# Editing an antibody Fv against a Sphingomonadaceae DUF1330 protein

The target was a DUF1330 domain-containing protein from Sphingomonadaceae.

Target sequence: MKTMLRAGLMAAALTCAAPLLAQTYPADPGDFTDVSMIKVLPGGDTAYTQFLATEWKKQQEFAKSQGWIKSYKVMSNLYPREGEPDLYLMVTYADMPNAQAAMKQRDAYLAWQKKSLQTLDQESGDRGKFRTLVGSMLWGEVILK

Starting Fv: VH: QVQLQESGPGLVKPSETLSLTCTVSGFINVFDVVHWVRQAPGKGLEWLGVIAVIGFTDYNTPFTSRLTISVDTSKNQFSLKLSSVTAADTAVYYCARRGLGGEIHWGQGTLVTVSS VL: EIVLTQSPDFQSVTPKEKVTITCRASQSVRRDLHWYQQKPDQSPKLLIKHASTLESGIPSRFSGSGSGTDFTLTINSLEAEDAATYYCQQSYEPPFTFGQGTKLEIK

This is the structural model for those sequences.
């Protein structure tokens, strides 16, 4: 649900550029990965980790089963400096969806969740007790030849 | 609240191996990081090394050949072994846990005396 | 590795006075410099994190400032209970070194 609404949906234009650039350089374009940057709040350690291990993982496994994503991972910043996130939630796309495909994916996700959109929004807001979303990034893998 | 308790032999003979454990009450998170710090009597704090529960370790340079830090998540325990000890290794040894989100909790410390 | 040098090593202070302790890093640690208080026979207690952020439960008479290589811990209106040794520590890059300590005593 939150994963389906991320800025990564805007990558359609990138598809046209990647093949031409890769032919003339010592590197090829790879997959696109959506990165959520998380700062965990004091006292939120256990609760947020449990959410990731259960609900977040279930969401990603469902998306993977539908062919929407290739993989997901959680990366921990072992030596965070001031202002750096504690965790990076990474989701690698199979294909970047256009708007119609994104709407279909959202609807399938909501049907799978068996919860109202209002309930899902409330649950996402409740997690604000445990963490702050510092921001997001879209990473493109560079494959060195 | 998370509590840490160091335990060990108290007295170690020169040239032997100092072994300590740090027991964590409550949940050990896969993202936890535990530091080991010591303090010789009347002296300042000295950082020894760190272990992330996911298995990464890093040691202060003077100790790289003598120090091993490990974790056993099934026992909620972190361990420190320091080989070939001398009187210079006499100190109070602390473990300190930094959880996800930056909270830090120190153990009470345990004195280890190296004496012939 | 980054060496932290505190000044002074020792200070005898009258209650209610302002106390300033400095910490100088051998290279920039940006704002990843923390201050600890340690009383005899106790574990270190975090006072200030990231140069200036007061840890929860710490009295507001404690404050920190600085960035880069020069940092200051200030105690406004010293209380008798503040007699302790104070350490700075950097978390910018391992090894995560401590300063040598500054001992405060009450006159």
């Amino acid at each position: 649900m939150k994963t389906m609404l991320r800025a990564g949906l805007m990558a359609a234009a990138l598809t046209c550029a990647a093949p031409l650039l890769a032919q003339t350089y010592p590197a090829d374009p790879g997959d696109f990965t959506d990165v959520s940057m998380i700062k965990v709040l004091p006292g939120g350690d256990t609760a947020y980790t449990q959410f990731l291990a259960t609900e977040w993982k279930k969401q990603q496994e469902f998306a993977k089963s539908q062919g929407w994503i290739k993989s997901y991972k959680v990366m921990s910043n072992l030596y965070p400096r001031e202002g750096e996130p504690d965790l990076y939630l990474m989701v690698t796309y199979a294909d970047m969806p256009n708007a119609q495909a994104a709407m279909k994916q959202r609807d399938a996700y909501l049907a799978w969740q068996k919860k109202s959109l209002q309930t899902l929004d409330q649950e996402s807001g409740d997690r604000g007790k445990f963490r702050t979303l510092v921001g997001s990034m879209l990473w493109g893998e560079v494959i060195l030849k | 609240q998370v509590q840490l308790q160091e335990s060990g032999p108290g007295l170690v003979k020169p040239s032997e191996t100092l072994s300590l454990t740090c027991t964590v009450s409550g949940f050990i998170n896969v993202f936890d990081v535990v530091h080991w710090v010591r303090q010789a009597p009347g002296k300042g704090l000295e950082w020894l090394g760190v272990i992330a529960v996911i298995g990464f370790t890093d040691y202060n340079t003077p100790f790289t050949s003598r120090l091993t830090i490990s974790v056993d998540t099934s026992k909620n325990q972190f361990s420190l072994k320091l080989s070939s000890v001398t009187a210079a290794d006499t100190a109070v040894y602390y473990c300190a846990r930094r959880g996800l989100g930056g909270e830090i909790h120190w153990g009470q410390g345990t004195l280890v005396t190296v004496s012939s | 590795e980054i060496v932290l040098t505190q000044s002074p090593d020792f200070q005898s202070v009258t209650p209610k006075e302002k106390v300033t302790i400095t910490c100088r890093a051998s290279q920039s640690v940006r704002r990843d410099l923390h201050w600890y208080q340690q009383k005899p026979d106790q574990s270190p207690k975090l006072l200030i994190k990231h140069a200036s952020t007061l840890e929860s439960g710490i009295p507001s008479r404690f404050s920190g400032s600085g960035s880069g290589t020069d940092f200051t811990l200030t105690i406004n209106s010293l209380e008798a209970e503040d007699a302790a040794t104070y350490y700075c520590q950097q978390s910018y890059e391992p090894p995560f070194t401590f300063g040598q300590g500054t001992k405060l005593e009450i006159k």

All structures and binding outcomes described here came from computation, not from measurement.

## Heavy-chain CDR1 and CDR2

The first candidate combined H:Asp32Lys, H:Phe56Tyr and H:Asp58Asn, and was predicted to bind far more weakly than the starting Fv, which remained the running best. (H: and L: mark the heavy and light chains, each numbered sequentially; target residues have no prefix.) H:Asp32 had sat near the like-charged Asp45, H:Phe56 had rested against Leu78 and Tyr79, and H:Asp58 had grazed Tyr79. Lysine could in principle relieve the repulsion, but no reliable pose emerged to explain the loss.

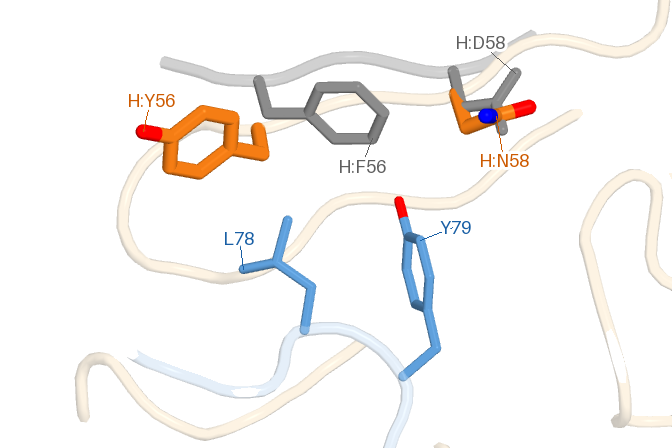
H:Phe56Tyr and H:Asp58Asn beside Leu78 and Tyr79, with old side chains gray, new ones orange and target residues blue. Here and below, any dashes link polar atoms that lie close in one sampled model; a bond that most other predictions lack is treated as absent in the text.

The next candidate carried H:Asn29Phe, H:Phe31Trp, H:Phe56Tyr and H:Asp58Thr, and was predicted to destabilize the complex severely. H:Phe29 lay against Thr46 and Thr49 but lacked asparagine's hydrogen bonds to Asp45 and Thr49. H:Trp31 kept Thr49 and Ser76 while losing Val74 and Leu87, and H:Tyr56 only brushed Leu78. A new hydrogen bond from H:Thr58 to Tyr79 apparently could not offset these losses.

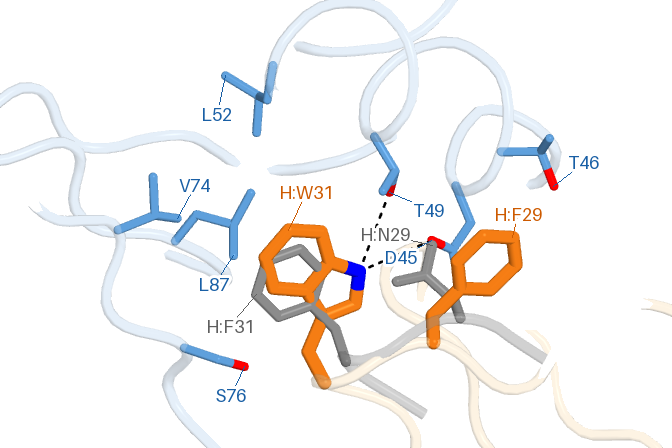
H:Phe31Trp and H:Asn29Phe among Asp45, Thr46, Thr49, Val74, Ser76 and Leu87.

H:Val50Ile alone was predicted to leave binding essentially unchanged, and was not kept. Both side chains leaned on Tyr79, suggesting room for the extra carbon but little benefit from it.

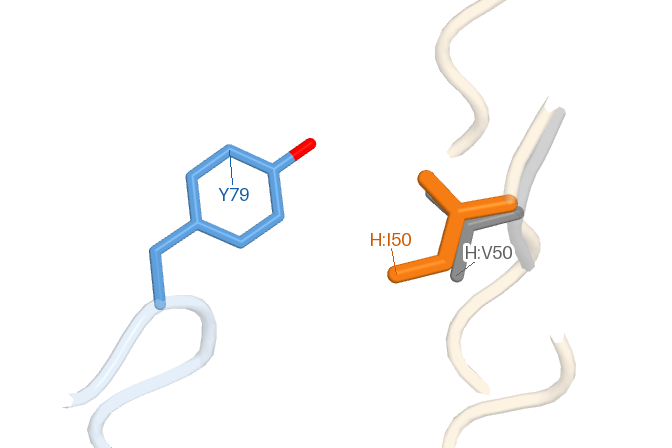
H:Val50Ile next to Tyr79.

## The light chain and heavy-chain CDR3

Together, H:Asp58Asn, L:Asp32Leu and L:Tyr92Trp were predicted to diminish binding greatly. Both original light-chain residues had packed against Arg81, with L:Asp32 also hydrogen-bonding to the Glu82 backbone and the L:Tyr92 backbone to Arg81. A leucine side chain cannot form hydrogen bonds, but without a dependable pose the cause stayed uncertain.

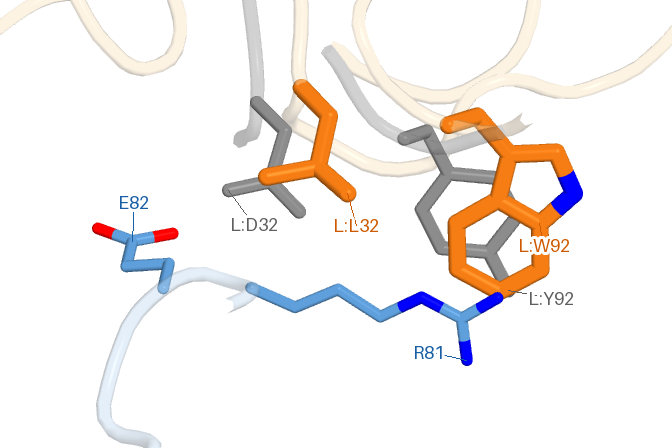
L:Asp32Leu and L:Tyr92Trp beside Arg81 and Glu82.

A candidate with H:Val50Ile, H:Gly101His, L:Glu55Met and L:Phe96Tyr was predicted to bind more tightly, and became the running best with all four edits. Where H:Gly101 had merely skimmed Val40 and Asp86, histidine nestled against Val40, Leu41, Pro42 and Asp45, hydrogen-bonding to Asp45 through both backbone and side chain. H:Ile50 and L:Tyr96 preserved contact with Tyr79, and neither residue at L:55 engaged the target steadily.

The costs included the H:Arg97 salt bridge to Asp45, the H:Glu103 hydrogen bond to the Gly43 backbone, and H:Ile54 packing against Leu78. Filling the space that glycine left seemed the likeliest source of the gain, although the histidine was never tested alone.

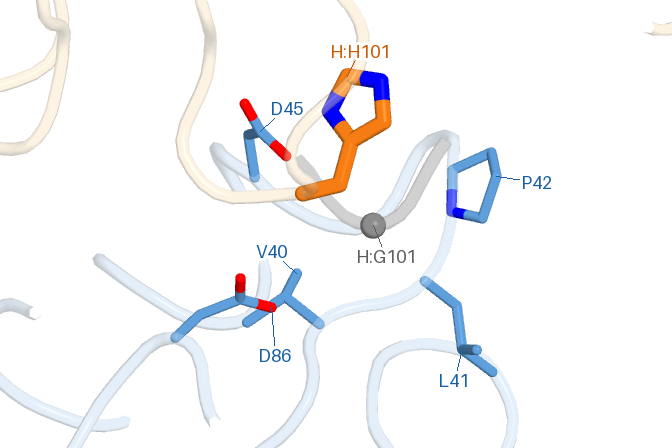
H:Gly101His with Val40, Leu41, Pro42, Asp45 and Asp86.

Adding H:Thr57Ile, L:Asp32Val and L:Tyr96Val was predicted to diminish binding. L:Val32 still touched Arg81 but gave up the hydrogen bond to the Glu82 backbone. Tyr79 lost both its aromatic neighbor at L:96 and a hydrogen bond that H:Asp58 made in the running best. H:57 had no lasting contact either way, so the light-chain edits were the more plausible causes.

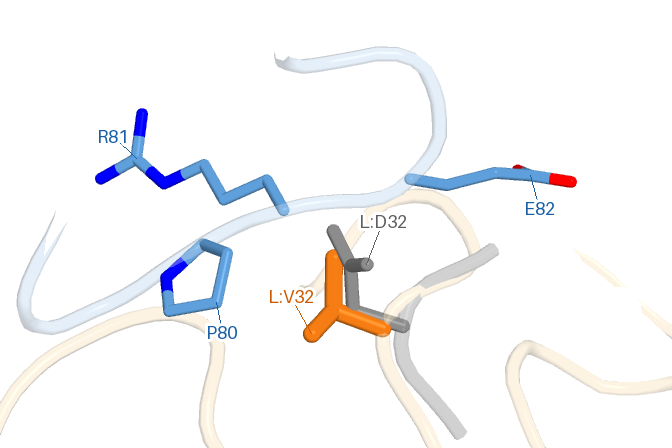
L:Asp32Val near Pro80, Arg81 and Glu82.

## The loops around Asp45 and Thr49

The combination of H:Asn29Phe, H:Arg98Tyr, H:Gly99Ile and L:Asp32Ala was predicted to bind much more weakly than the running best. It removed side chains that had hydrogen-bonded to Thr49 (H:Asn29), the Leu78 backbone (H:Arg98) and the Glu82 backbone (L:Asp32). Losing these polar anchors together may have been too much, though the complex could not be modelled with confidence.

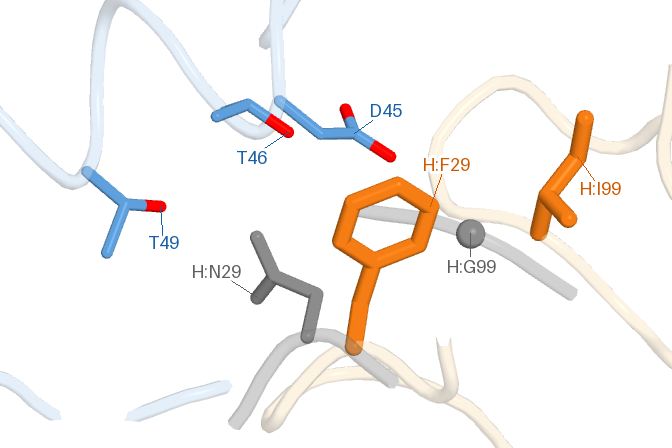
H:Asn29Phe and H:Gly99Ile near Asp45, Thr46 and Thr49.

H:Phe31Asp, H:Val33Ile, H:Asp58Gly and H:Gly99Asp came next, and were predicted to destabilize the complex strongly. H:Phe31 had covered Thr49, Val74, Ser76 and Leu87, while H:Gly99 had bordered Asp45. No trustworthy structure resulted, but carboxylates would probably suit neither an uncharged patch nor a spot beside another acid.

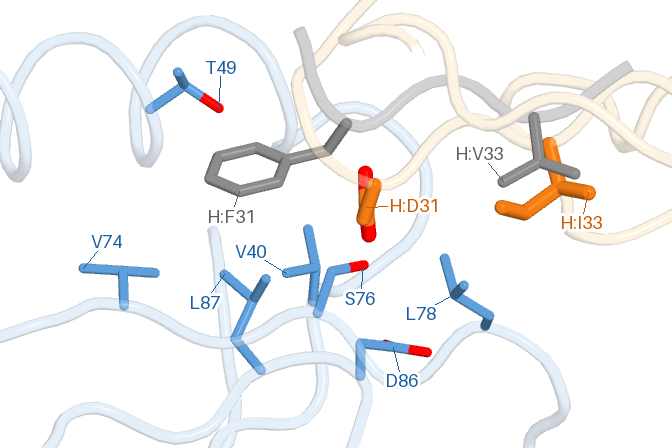
H:Phe31Asp and H:Val33Ile with Thr49, Val74, Ser76, Leu78 and Leu87.

With H:Asn29Asp, H:Ile54Ala and H:Leu100Glu, the Fv was predicted to bind far more weakly. H:Leu100 had fitted against Val40, Asp45 and Leu87, its backbone hydrogen-bonded to Asp45. Glutamate there would presumably bury a charge next to a like one, but this candidate's placement was also unresolved.

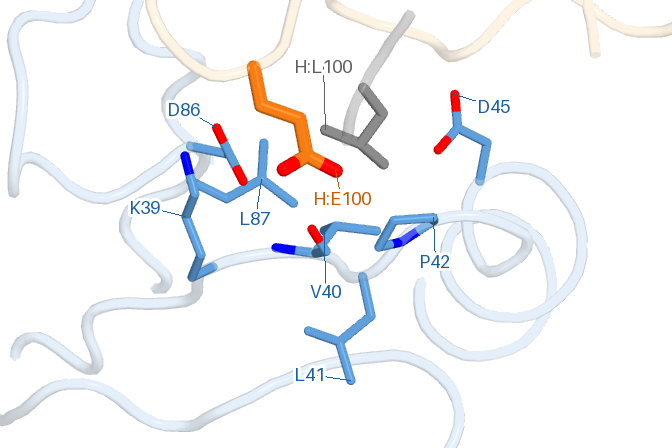
H:Leu100Glu, overlaid on the earlier design's pose, among Val40, Asp45, Asp86 and Leu87.

On its own, H:Asn29Asp was predicted to diminish binding. Aspartate lost the hydrogen bond to Thr49 and hardly reached that residue, and H:Asp32 no longer sat close to Asp45. The position seemed to prefer a neutral hydrogen-bond donor, which neither aspartate nor the earlier phenylalanine supplied.

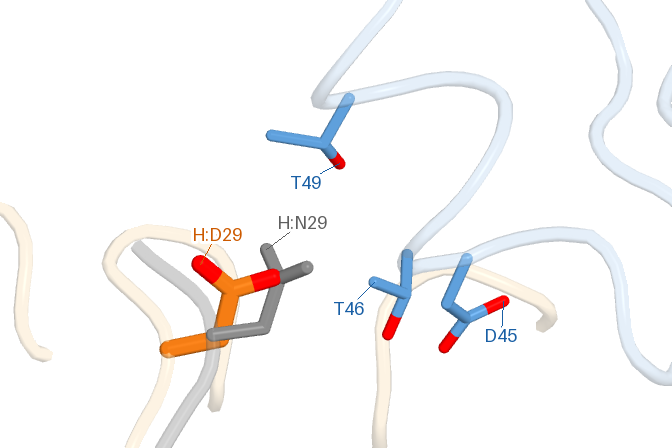
H:Asn29Asp beside Asp45, Thr46 and Thr49.

The single edit H:Gly99Leu was predicted to stabilize the complex, and joined the running best. Leucine, like glycine, only grazed Asp45, but H:Asn29 gained a hydrogen bond to the Asp45 backbone. The benefit may therefore have been indirect, through loop shape. Isoleucine and aspartate had appeared here only alongside other edits, so their own effects remained unknown.

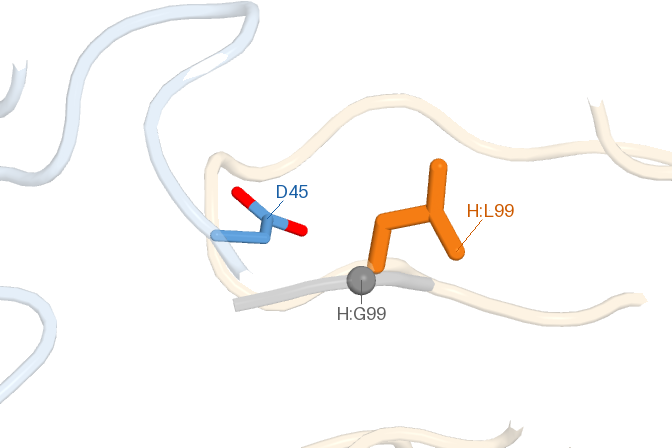
H:Gly99Leu next to Asp45.

## Around Leu78 and Tyr79

A candidate bearing H:Ile28Leu, H:Ile54Leu and H:Glu103Ser was predicted to boost binding, and became the running best. H:Ile54 had lightly touched Ser76 and Leu78, whereas leucine made no persistent contact. The other two positions had none just before or after the edits. The contacts did not explain this gain.

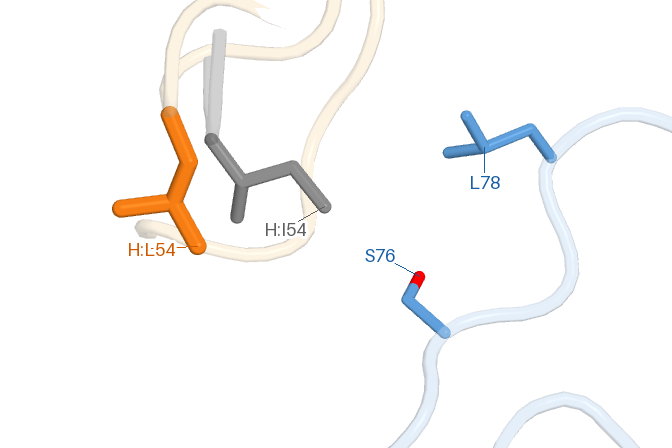
H:Ile54Leu near Ser76 and Leu78.

L:Pro94Tyr was predicted to destabilize the complex, and was dropped. Both residues lay against Tyr79, so the contacts offered no clear reason. Proline's rigidity may have helped shape light-chain CDR3.

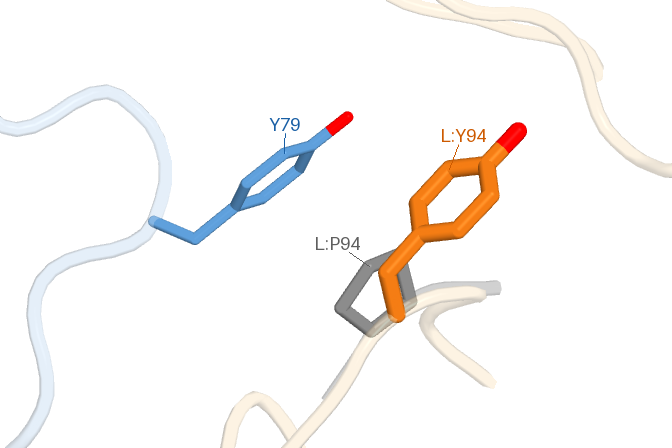
L:Pro94Tyr beside Tyr79.

A candidate combining H:Phe56Tyr, H:Asp58Asn, H:His101Gly and L:Asp32Asn was predicted to bind more weakly. H:Tyr56 and H:Asn58 both hydrogen-bonded to Tyr79, and L:Asn32 retained aspartate's contacts. Glycine, however, surrendered histidine's packing and its hydrogen bonds to Asp45. The H:Leu100 backbone bond to Asp45 and the L:Arg31 salt bridge to Glu82 also disappeared, while L:Arg30 approached the like-charged Arg81. This supported a role for H:His101 without isolating it.

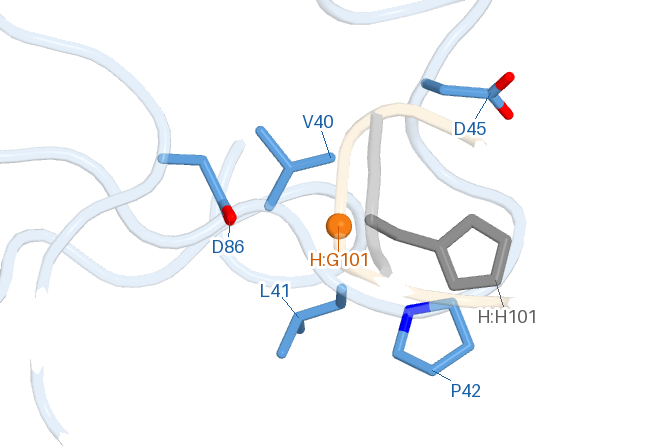
H:His101Gly with Val40, Leu41, Pro42, Asp45 and Asp86.

## The whole interface

The overall best design carried H:Ile28Leu, H:Val50Ile, H:Ile54Leu, H:Gly99Leu, H:Gly101His, H:Glu103Ser, L:Glu55Met and L:Phe96Tyr. It was predicted to bind far more tightly than the starting Fv, with a confidently modelled interface.

Final Fv: VH: QVQLQESGPGLVKPSETLSLTCTVSGFLNVFDVVHWVRQAPGKGLEWLGIIAVLGFTDYNTPFTSRLTISVDTSKNQFSLKLSSVTAADTAVYYCARRLLHGSIHWGQGTLVTVSS VL: EIVLTQSPDFQSVTPKEKVTITCRASQSVRRDLHWYQQKPDQSPKLLIKHASTLMSGIPSRFSGSGSGTDFTLTINSLEAEDAATYYCQQSYEPPYTFGQGTKLEIK

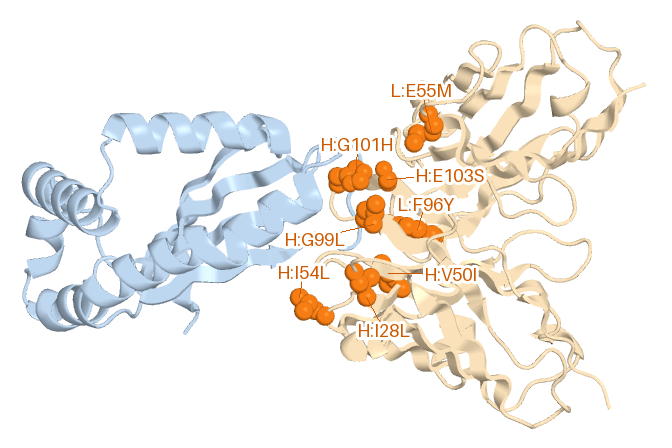
The final complex, with the target pale blue, the binder pale orange and side chains that differ from the start as orange spheres.

The predictions favored a heavy-chain CDR3 that filled the surface from Val40 to Asp45, with hydrophobic H:Leu100, a histidine at H:101 to pack and hydrogen-bond, and leucine over glycine at H:99. Nearby, they favored a neutral amide at H:29 for Thr49 and phenylalanine at H:31 against Leu52, Val74 and Leu87.

Along Leu78 to Glu82, the preferred design surrounded Tyr79 with H:Ile50, L:Pro94, L:Tyr96 and a hydrogen-bonding H:Asp58. H:Phe56 covered Leu78 and L:Tyr92 met Arg81. Polar H:Arg98 and L:Asp32 held the target's backbone, and positive L:Arg31 paired with Glu82.

The predictions argued most directly against aspartate at H:29 and tyrosine at L:94. From combined edits only, they also discouraged new acids at H:31, H:99 or H:100, nonpolar residues at L:32, and a return to glycine at H:101.